# Tuning an antibody against an HMA domain-containing protein

The starting design is an antibody Fv, with a heavy chain (HC) and a light chain (LC), set against an HMA domain-containing protein.

Target: MSRIYHVYALSDRLKAKRIEGEIAKVDGVKDIRISEDLNEMNIEVDTGKISAVMERVVNICSRISYGCEVKYKFI

Starting design: VH: EVQLQQSGAELVRPGASVKLSCKASGYTFTDSNIHWVKQTPVHGLEWIGAIDPEYGLTVYNQKFKGKATLTADISSTTAYMELRSLTSEDSAVYFCISLIYGEPNDYWGQGTTLTVSS VL: DIVMTQSPSSLAVSAGEKVTLSCKSSQSLVLKSNGINALAWYQQKPGLSPTLLIYWGSKRHSGVPDRFTGSGSGTDFTLTITSVQAEDLAVYYCKQDLDLATFGGGTKLEIK

Predicted structure:
């Protein structure tokens, strides 16, 4: 299942690529893309794994990019 | 203590290539991006590009594509910049900069002076 | 490309005076996601490497004296030094890192 998140405080394209690469290694992640404007990410996750995956995603983002946060985008 | 130690001054002929080095210590090298900057009296500081050592990913200022090539060696914690087809316009001080993940600060090497003399 | 323009190119002042340095960008440097300005100020003393003074437009880096103040938003940014000291002799650069990175041309500050 795919989920879209708002990404905050990410301006560095190289860090964005690093974040995508690290998230792609997380168990249960099928696909990950950060938008070209760096404001959104789309994550495709195995059914039943979204909570564990998102804990890892939040940690990865804040570790790589100072102050970077992700929040679920309500559609 | 975070340190970036750059290679020594270079005197080279036009048309040659040079490979400058930047040895990092005091932190986990793969938890950083390494940037390179050129400094001249005329243009001041010009950003050249950056590398992610873990993934080998690079980004370049369009002005320096074809001139500069950025590489990194994780085992020696060293970043490199090769400048090709040297001309007098390439004479400058070159800095490497580490942007360590999770920090707002950047760490600058001491600079390497390159002189291209005919 | 985002163009960064600094002014003046140089100035000389007496110790204790207030100085104001300008940095203007060709595009807004505001991150739309959170309103942070992707602008930093650097100090380069003679013969040394640049050091970070201000990031995010106005946040003072650790250890930077409080006489250094960054202000402004969007395209217009200012570095203010409220009581210039002899050790403030340097070239000051602004840098955007919203899209890649671009430095301004620098402002040379001299102390009379």
């Amino acid at each position: 299942m795919s989920r879209i998140y708002h990404v905050y405080a990410l301006s560095d394209r190289l860090k964005a690529k690093r974040i995508e690469g690290e998230i792609a290694k997380v168990d249960g992640v099928k696909d990950i893309r950060i938008s070209e404007d760096l404001n959104e990410m789309n994550i495709e996750v195995d059914t039943g794994k979204i909570s564990a995956v998102m804990e890892r995603v939040v940690n990865i983002c804040s570790r790589i990019s100072y102050g970077c946060e992700v929040k679920y985008k309500f559609i | 203590e975070v340190q970036l130690q750059q290679s020594g001054a270079e005197l080279v002929r036009p048309g040659a290539s040079v490979k400058l080095s930047c040895k990092a210590s005091g932190y986990t090298f793969t938890d950083s991006n390494i940037h390179w900057v050129k400094q001249t009296p005329v243009h001041g500081l010009e950003w050249i590009g950056a590398i992610d050592p873990e993934y080998g990913l690079t980004v370049y200022n369009q002005k320096f594509k074809g001139k500069a090539t950025l590489t990194a060696d994780i085992s020696s914690t060293t970043a490199y910049m090769e400048l090709r087809s040297l001309t007098s316009e390439d004479s400058a001080v070159y800095f490497c900069i580490s942007l360590i993940y999770g920090e707002p600060n950047d760490y600058w090497g001491q600079g390497t002076t390159l002189t291209v003399s005919s | 490309d985002i163009v960064m323009t600094q002014s003046p190119s140089s100035l000389a002042v007496s110790a204790g005076e207030k100085v104001t340095l300008s940095c203007k960008s060709s595009q807004s440097l505001v991150l739309k996601s959170n309103g942070i300005n992707a602008l930093a100020w650097y100090q380069q003393k003679p013969g040394l490497s640049p050091t970070l003074l201000i990031y995010w437009g106005s946040k003072r880096h650790s250890g930077v004296p409080d006489r250094f103040t960054g202000s402004g938003s969007g395209t217009d940014f200012t570095l203010t030094i409220t009581s210039v000291q002899a050790e403030d002799l340097a070239v000051y650069y602004c840098k955007q890192d919203l899209d890649l990175a671009t430095f301004g041309g620098g402002t040379k500050l001299e102390i009379k």

Numbering runs sequentially along each chain, and residues without an HC or LC label belong to the target. The HC lies along a helix rich in basic residues, with HC Asp52 forming a salt bridge to Arg18, and reaches across to Ile64 and Tyr66. The LC meets Tyr8, Ala9, Arg13 and Tyr66.

All structures and changes in binding here are computed, not measured. Each variant is built on and compared with the parent sequence, the best design up to that point.

## 1. HC G102E

Hypothetically, would HC G102E make this antibody worse or better at binding?

Prediction: Neither, so the parent sequence stays. In CDR-H3, HC Gly102 forms a backbone-to-backbone hydrogen bond with Arg63. Glutamate rests against that arginine instead, without a salt bridge, while HC Glu54 ends up near the like-charged Glu22. Gains and losses may cancel.

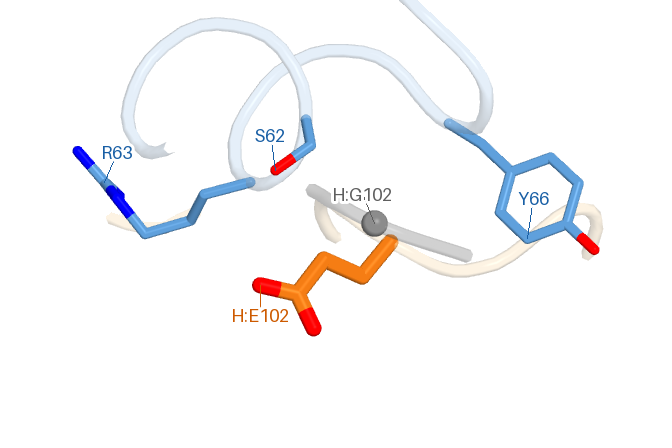
HC G102E beside Ser62, Arg63 and Tyr66, with the old side chain gray, the new one orange and target residues blue. Dashes in these pictures mark polar contacts in a single prediction; the text follows the consensus of the predictions, so the two can differ.

## 2. HC Y55E and LC W56F

Does the variant with HC Y55E and LC W56F outperform the parent sequence?

Prediction: No, it underperforms and is dropped. HC Tyr55, in CDR-H2, lies over Arg18 and Gly21 and hydrogen-bonds to Glu22, Lys25 and the Gly21 backbone. LC Trp56, in CDR-L2, leans on Tyr66. The variant cannot be placed reliably on the target, so its contacts are unknown and neither mutation can be singled out.

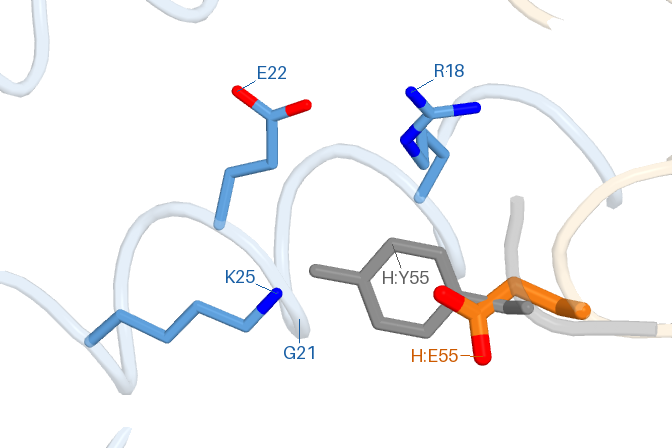
HC Y55E with Arg18, Gly21, Glu22 and Lys25.

## 3. HC E54L and HC L57S

Could HC E54L and HC L57S cost the antibody some of its grip?

Prediction: No, the modelled grip tightens, and both CDR-H2 mutations are kept. HC Leu54 sits against Arg18 as the glutamate did, perhaps suiting the arginine's nonpolar stem without bringing an acid near Glu22. HC Ser57 only grazes Leu14 and Lys17, whereas leucine rested on Lys17. HC Gly102 gains a backbone hydrogen bond to Ile64. The credit cannot be divided.

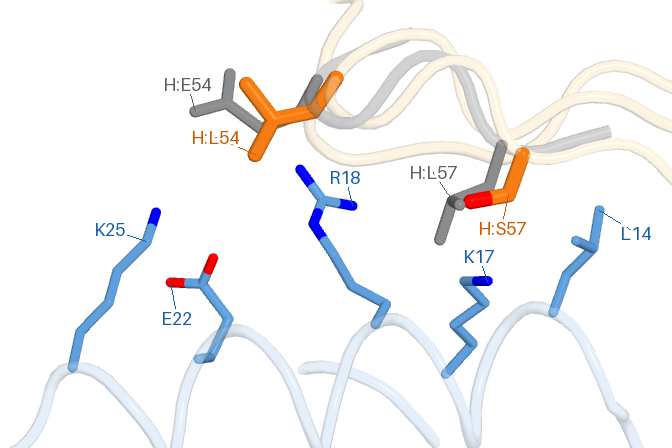
HC E54L and HC L57S with Leu14, Lys17, Arg18, Glu22 and Lys25.

## 4. HC S57F and LC N34S

Would HC S57F with LC N34S make binding worse or better?

Prediction: Better, and both enter the parent sequence. HC Phe57 restores close contact with Lys17, whose long aliphatic chain can support a ring. In CDR-L1, LC Ser34 meets Tyr8 as the asparagine did. The ring is the more visible change, but its contribution is not isolated.

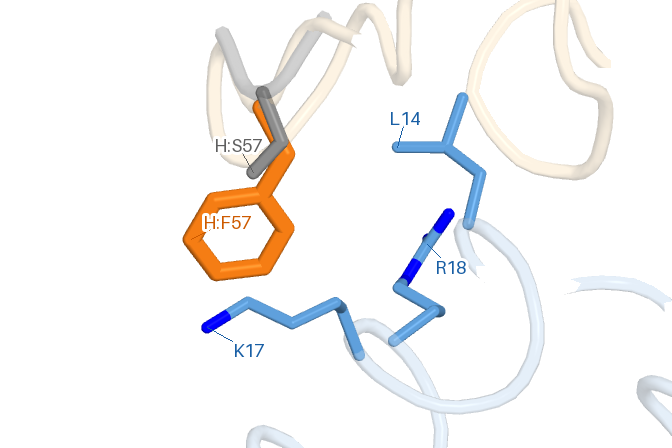
HC S57F with Leu14, Lys17 and Arg18.

## 5. HC F57S and LC S33G

Does combining HC F57S with LC S33G outperform the parent sequence?

Prediction: No, they perform alike, and neither mutation is adopted. This time HC Ser57 does reach Lys17, suggesting that a ring is optional there. LC Ser33, in CDR-L1, touches Asn39 in the parent sequence, whereas glycine only brushes Tyr8. The two effects could be small or could offset each other.

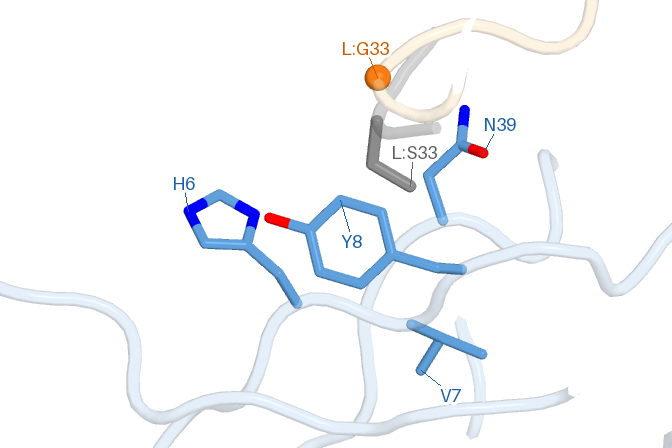
LC S33G with His6, Val7, Tyr8 and Asn39.

## 6. HC T30E and HC L54V

Could HC T30E and HC L54V loosen the antibody's hold?

Prediction: No, the computed hold stays about as before, so the parent sequence stands. HC position 30, in CDR-H1, hydrogen-bonds to Arg18 through its backbone, which glutamate does just as threonine did. HC Val54 preserves leucine's nonpolar contact with the same arginine.

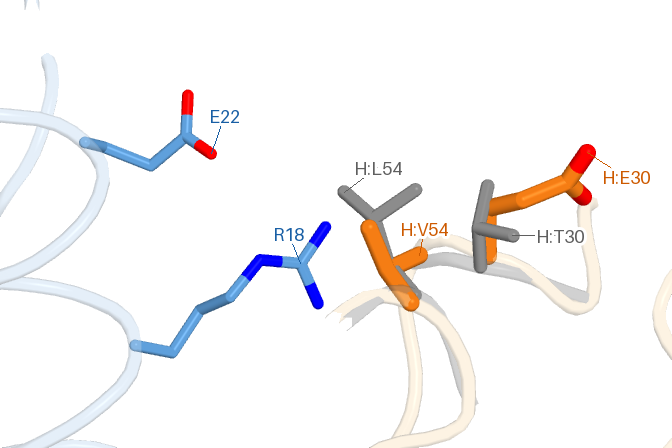
HC T30E and HC L54V with Arg18 and Glu22.

## 7. HC Y55D and LC L100N

Hypothetically, would HC Y55D and LC L100N weaken or strengthen binding?

Prediction: They weaken it greatly and are discarded. HC Asp55 gains a salt bridge to Lys17 but gives up tyrosine's packing and hydrogen bonds along the helix from Arg18 to Lys25. In CDR-L3, LC Leu100 lies against Arg13, while asparagine finds no stable partner. LC Asp97 also loses its backbone hydrogen bond to Ser11. The new charge pair apparently cannot repay these combined losses.

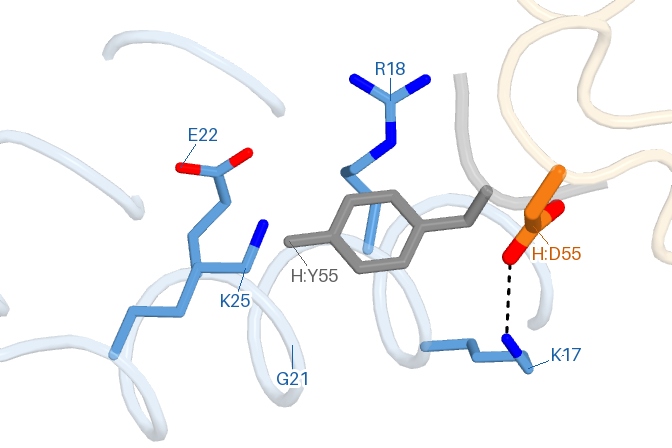
HC Y55D with Lys17, Arg18, Gly21, Glu22 and Lys25.

## 8. HC Y101T

Does the HC Y101T variant outperform the parent sequence?

Prediction: No, it falls far short and is dropped. HC Tyr101, in CDR-H3, nestles among Lys15, Arg18 and Ile64 and hydrogen-bonds to Arg18. Threonine still touches Arg18 and Ile64 but loses Lys15 and the hydrogen bond, and the link from LC Asp97 to Ser11 goes too. It is probably too small to fill this space between helices.

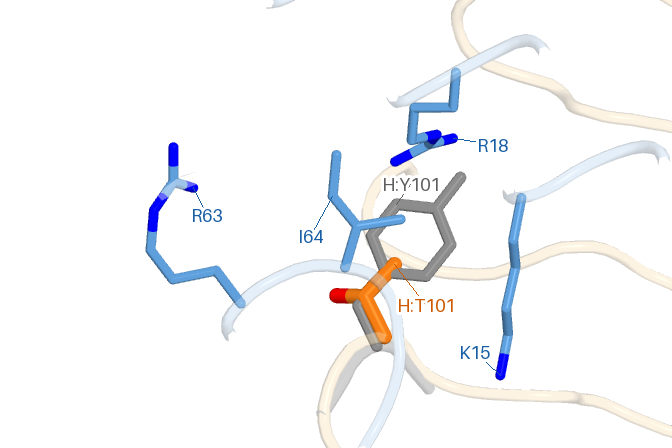
HC Y101T with Lys15, Arg18, Arg63 and Ile64.

## 9. HC F57L and HC Y101F

Could HC F57L and HC Y101F cost the antibody some grip?

Prediction: No, the expected grip is much the same, and the parent sequence is retained. HC Leu57 takes over the contact with Lys17. HC Phe101 loses the hydrogen bond to Arg18 but still spans Lys15, Arg18 and Ile64. Set beside the threonine result, this suggests that the ring matters more than the hydroxyl.

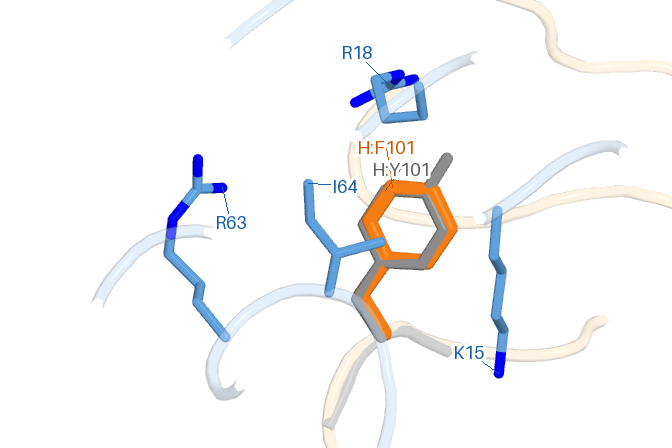
HC Y101F with Lys15, Arg18, Arg63 and Ile64.

## 10. LC S33G and LC L98Y

Would LC S33G with LC L98Y leave binding worse or better?

Prediction: Better, and both are carried forward. LC Gly33 again trades contact with Asn39 for a faint touch on Tyr8. LC Tyr98, in CDR-L3, only skims Ser11, like the leucine before it. These contacts do not explain the gain, and neither mutation is tested alone.

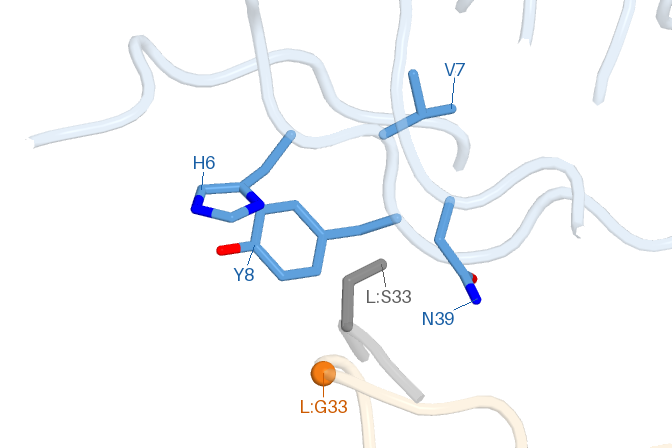
LC S33G with His6, Val7, Tyr8 and Asn39.

## 11. LC L31Y

Does LC L31Y outperform the parent sequence at binding?

Prediction: No, it underperforms by a wide margin and is set aside. LC Leu31, in CDR-L1, fits against Ala9 and Ser11 in a target loop. Tyrosine reaches Asp37 and Leu38 and hydrogen-bonds to the Ser11 backbone, but it leaves Ala9, and LC Asp97 loses its own bond to Ser11. The bulkier ring seems to disturb a close fit despite its new contacts.

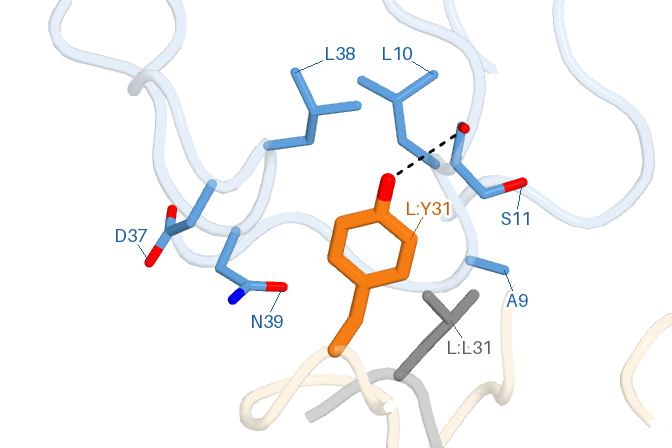
LC L31Y with Ala9, Leu10, Ser11, Asp37, Leu38 and Asn39.

## 12. HC L99D

Could HC L99D cost the antibody some of its hold?

Prediction: No, the computed hold tightens, and the mutation joins the parent sequence. HC Leu99, in CDR-H3, hardly reaches Asp12. Aspartate forms a salt bridge with Lys15, which appears to outweigh sitting near the like-charged Asp12. The framework residue LC Tyr55 also gains a hydrogen bond to Tyr66.

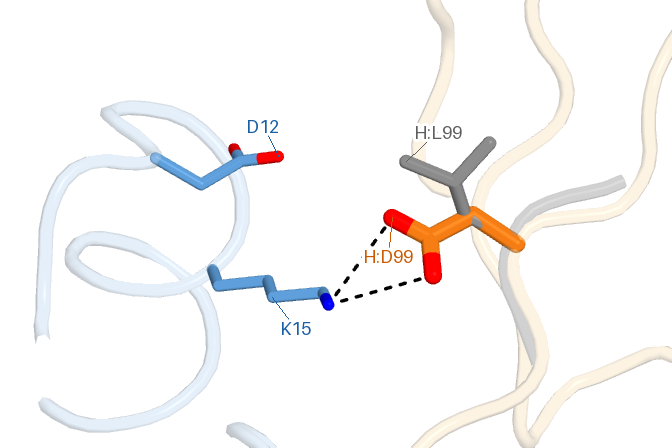
HC L99D with Asp12 and Lys15.

## 13. LC L31F and LC Y55L

Hypothetically, would LC L31F and LC Y55L make binding worse or better?

Prediction: Much worse, so neither is kept. LC Phe31 holds on to Ser11 but loses Ala9, as tyrosine did. LC Leu55 gives up both the packing and the hydrogen bond with Tyr66. Contacts from LC Lys32 to Asn39 and LC Leu100 to Arg13 also vanish. Either mutation may contribute, though a ring at LC position 31 again looks ill suited.

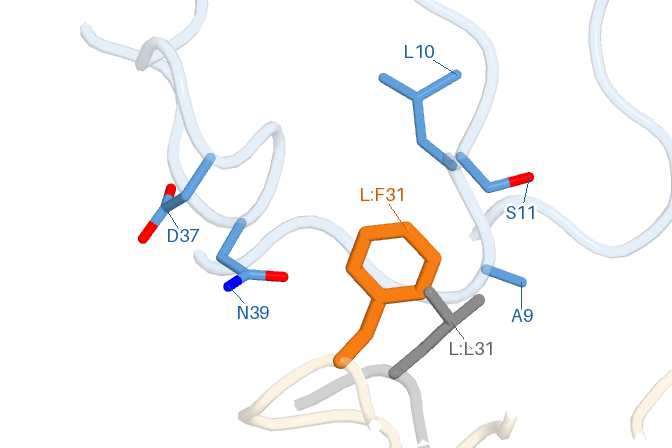
LC L31F with Ala9, Leu10, Ser11, Asp37 and Asn39.

## 14. HC T58V and HC Y101Q

Does the variant with HC T58V and HC Y101Q outperform the parent sequence?

Prediction: No, it underperforms and is dropped. HC position 58, in CDR-H2, only grazes Leu14 with either side chain. HC Gln101 keeps Ile64 but lets go of Lys15 and Arg18. Hydrogen bonds from HC Gly102 to Ile64 and LC Tyr55 to Tyr66 also disappear. Given the threonine result, the missing ring is the likelier cause.

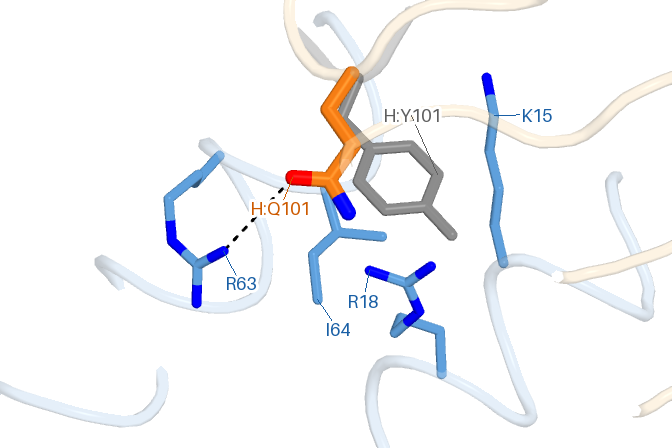
HC Y101Q with Lys15, Arg18, Arg63 and Ile64.

## 15. HC L54F and HC P104V

Could HC L54F and HC P104V loosen the antibody's grip?

Prediction: No, the modelled grip is about unchanged, and the parent sequence stays. HC Phe54 rests on Arg18 as leucine does. In CDR-H3, valine mostly loses the contact between HC Pro104 and Tyr66, while LC Tyr55 parts from Tyr66 and LC Leu100 from Arg13. The contacts do not show why these losses cost so little.

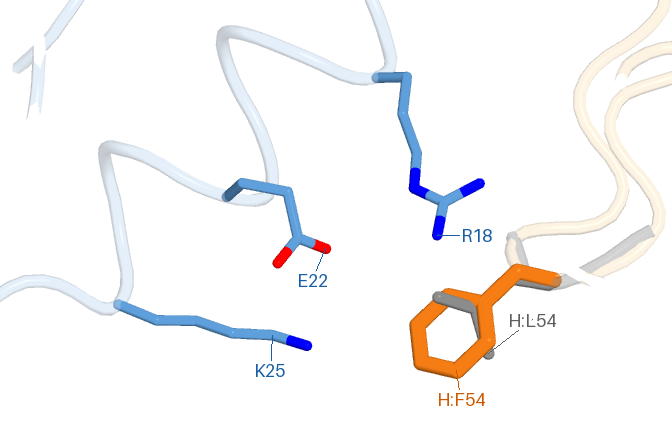
HC L54F with Arg18, Glu22 and Lys25.

## What this target wants from a binder

The best design overall is variant 12. It carries HC E54L, L57F and L99D with LC S33G, N34S and L98Y. It is predicted to bind far better than the starting design, with a confidently modelled interface.

Final design: VH: EVQLQQSGAELVRPGASVKLSCKASGYTFTDSNIHWVKQTPVHGLEWIGAIDPLYGFTVYNQKFKGKATLTADISSTTAYMELRSLTSEDSAVYFCISDIYGEPNDYWGQGTTLTVSS VL: DIVMTQSPSSLAVSAGEKVTLSCKSSQSLVLKGSGINALAWYQQKPGLSPTLLIYWGSKRHSGVPDRFTGSGSGTDFTLTITSVQAEDLAVYYCKQDYDLATFGGGTKLEIK

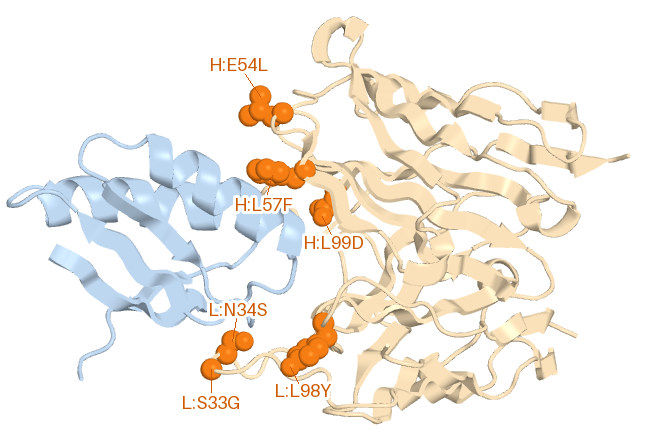
The final complex, with the target pale blue, the binder pale orange and side chains that differ from the start as orange spheres.

The predictions favor an aromatic ring at HC position 101, spanning Lys15, Arg18 and Ile64, an aspartate at HC 99 to pair with Lys15, and a compact leucine at LC 31 against Ala9 and Ser11. They also favor keeping HC Tyr55 along the helix, LC Tyr55 and LC Trp56 at Tyr66, and LC Leu100 at Arg13, although that evidence comes from paired mutations. The salt bridges from HC Asp52 to Arg18 and LC Asp99 to Arg13 persist in the final design but are untested.

HC position 54 appears to accept nonpolar side chains of several sizes against Arg18, and HC 57 tolerates phenylalanine, leucine or serine beside Lys17. The predictions argue against threonine or glutamine at HC 101, rings at LC 31, and probably acids at HC 55. On this basic surface, they favor adding negative charge where it reaches a partner without sacrificing a well-fitted side chain.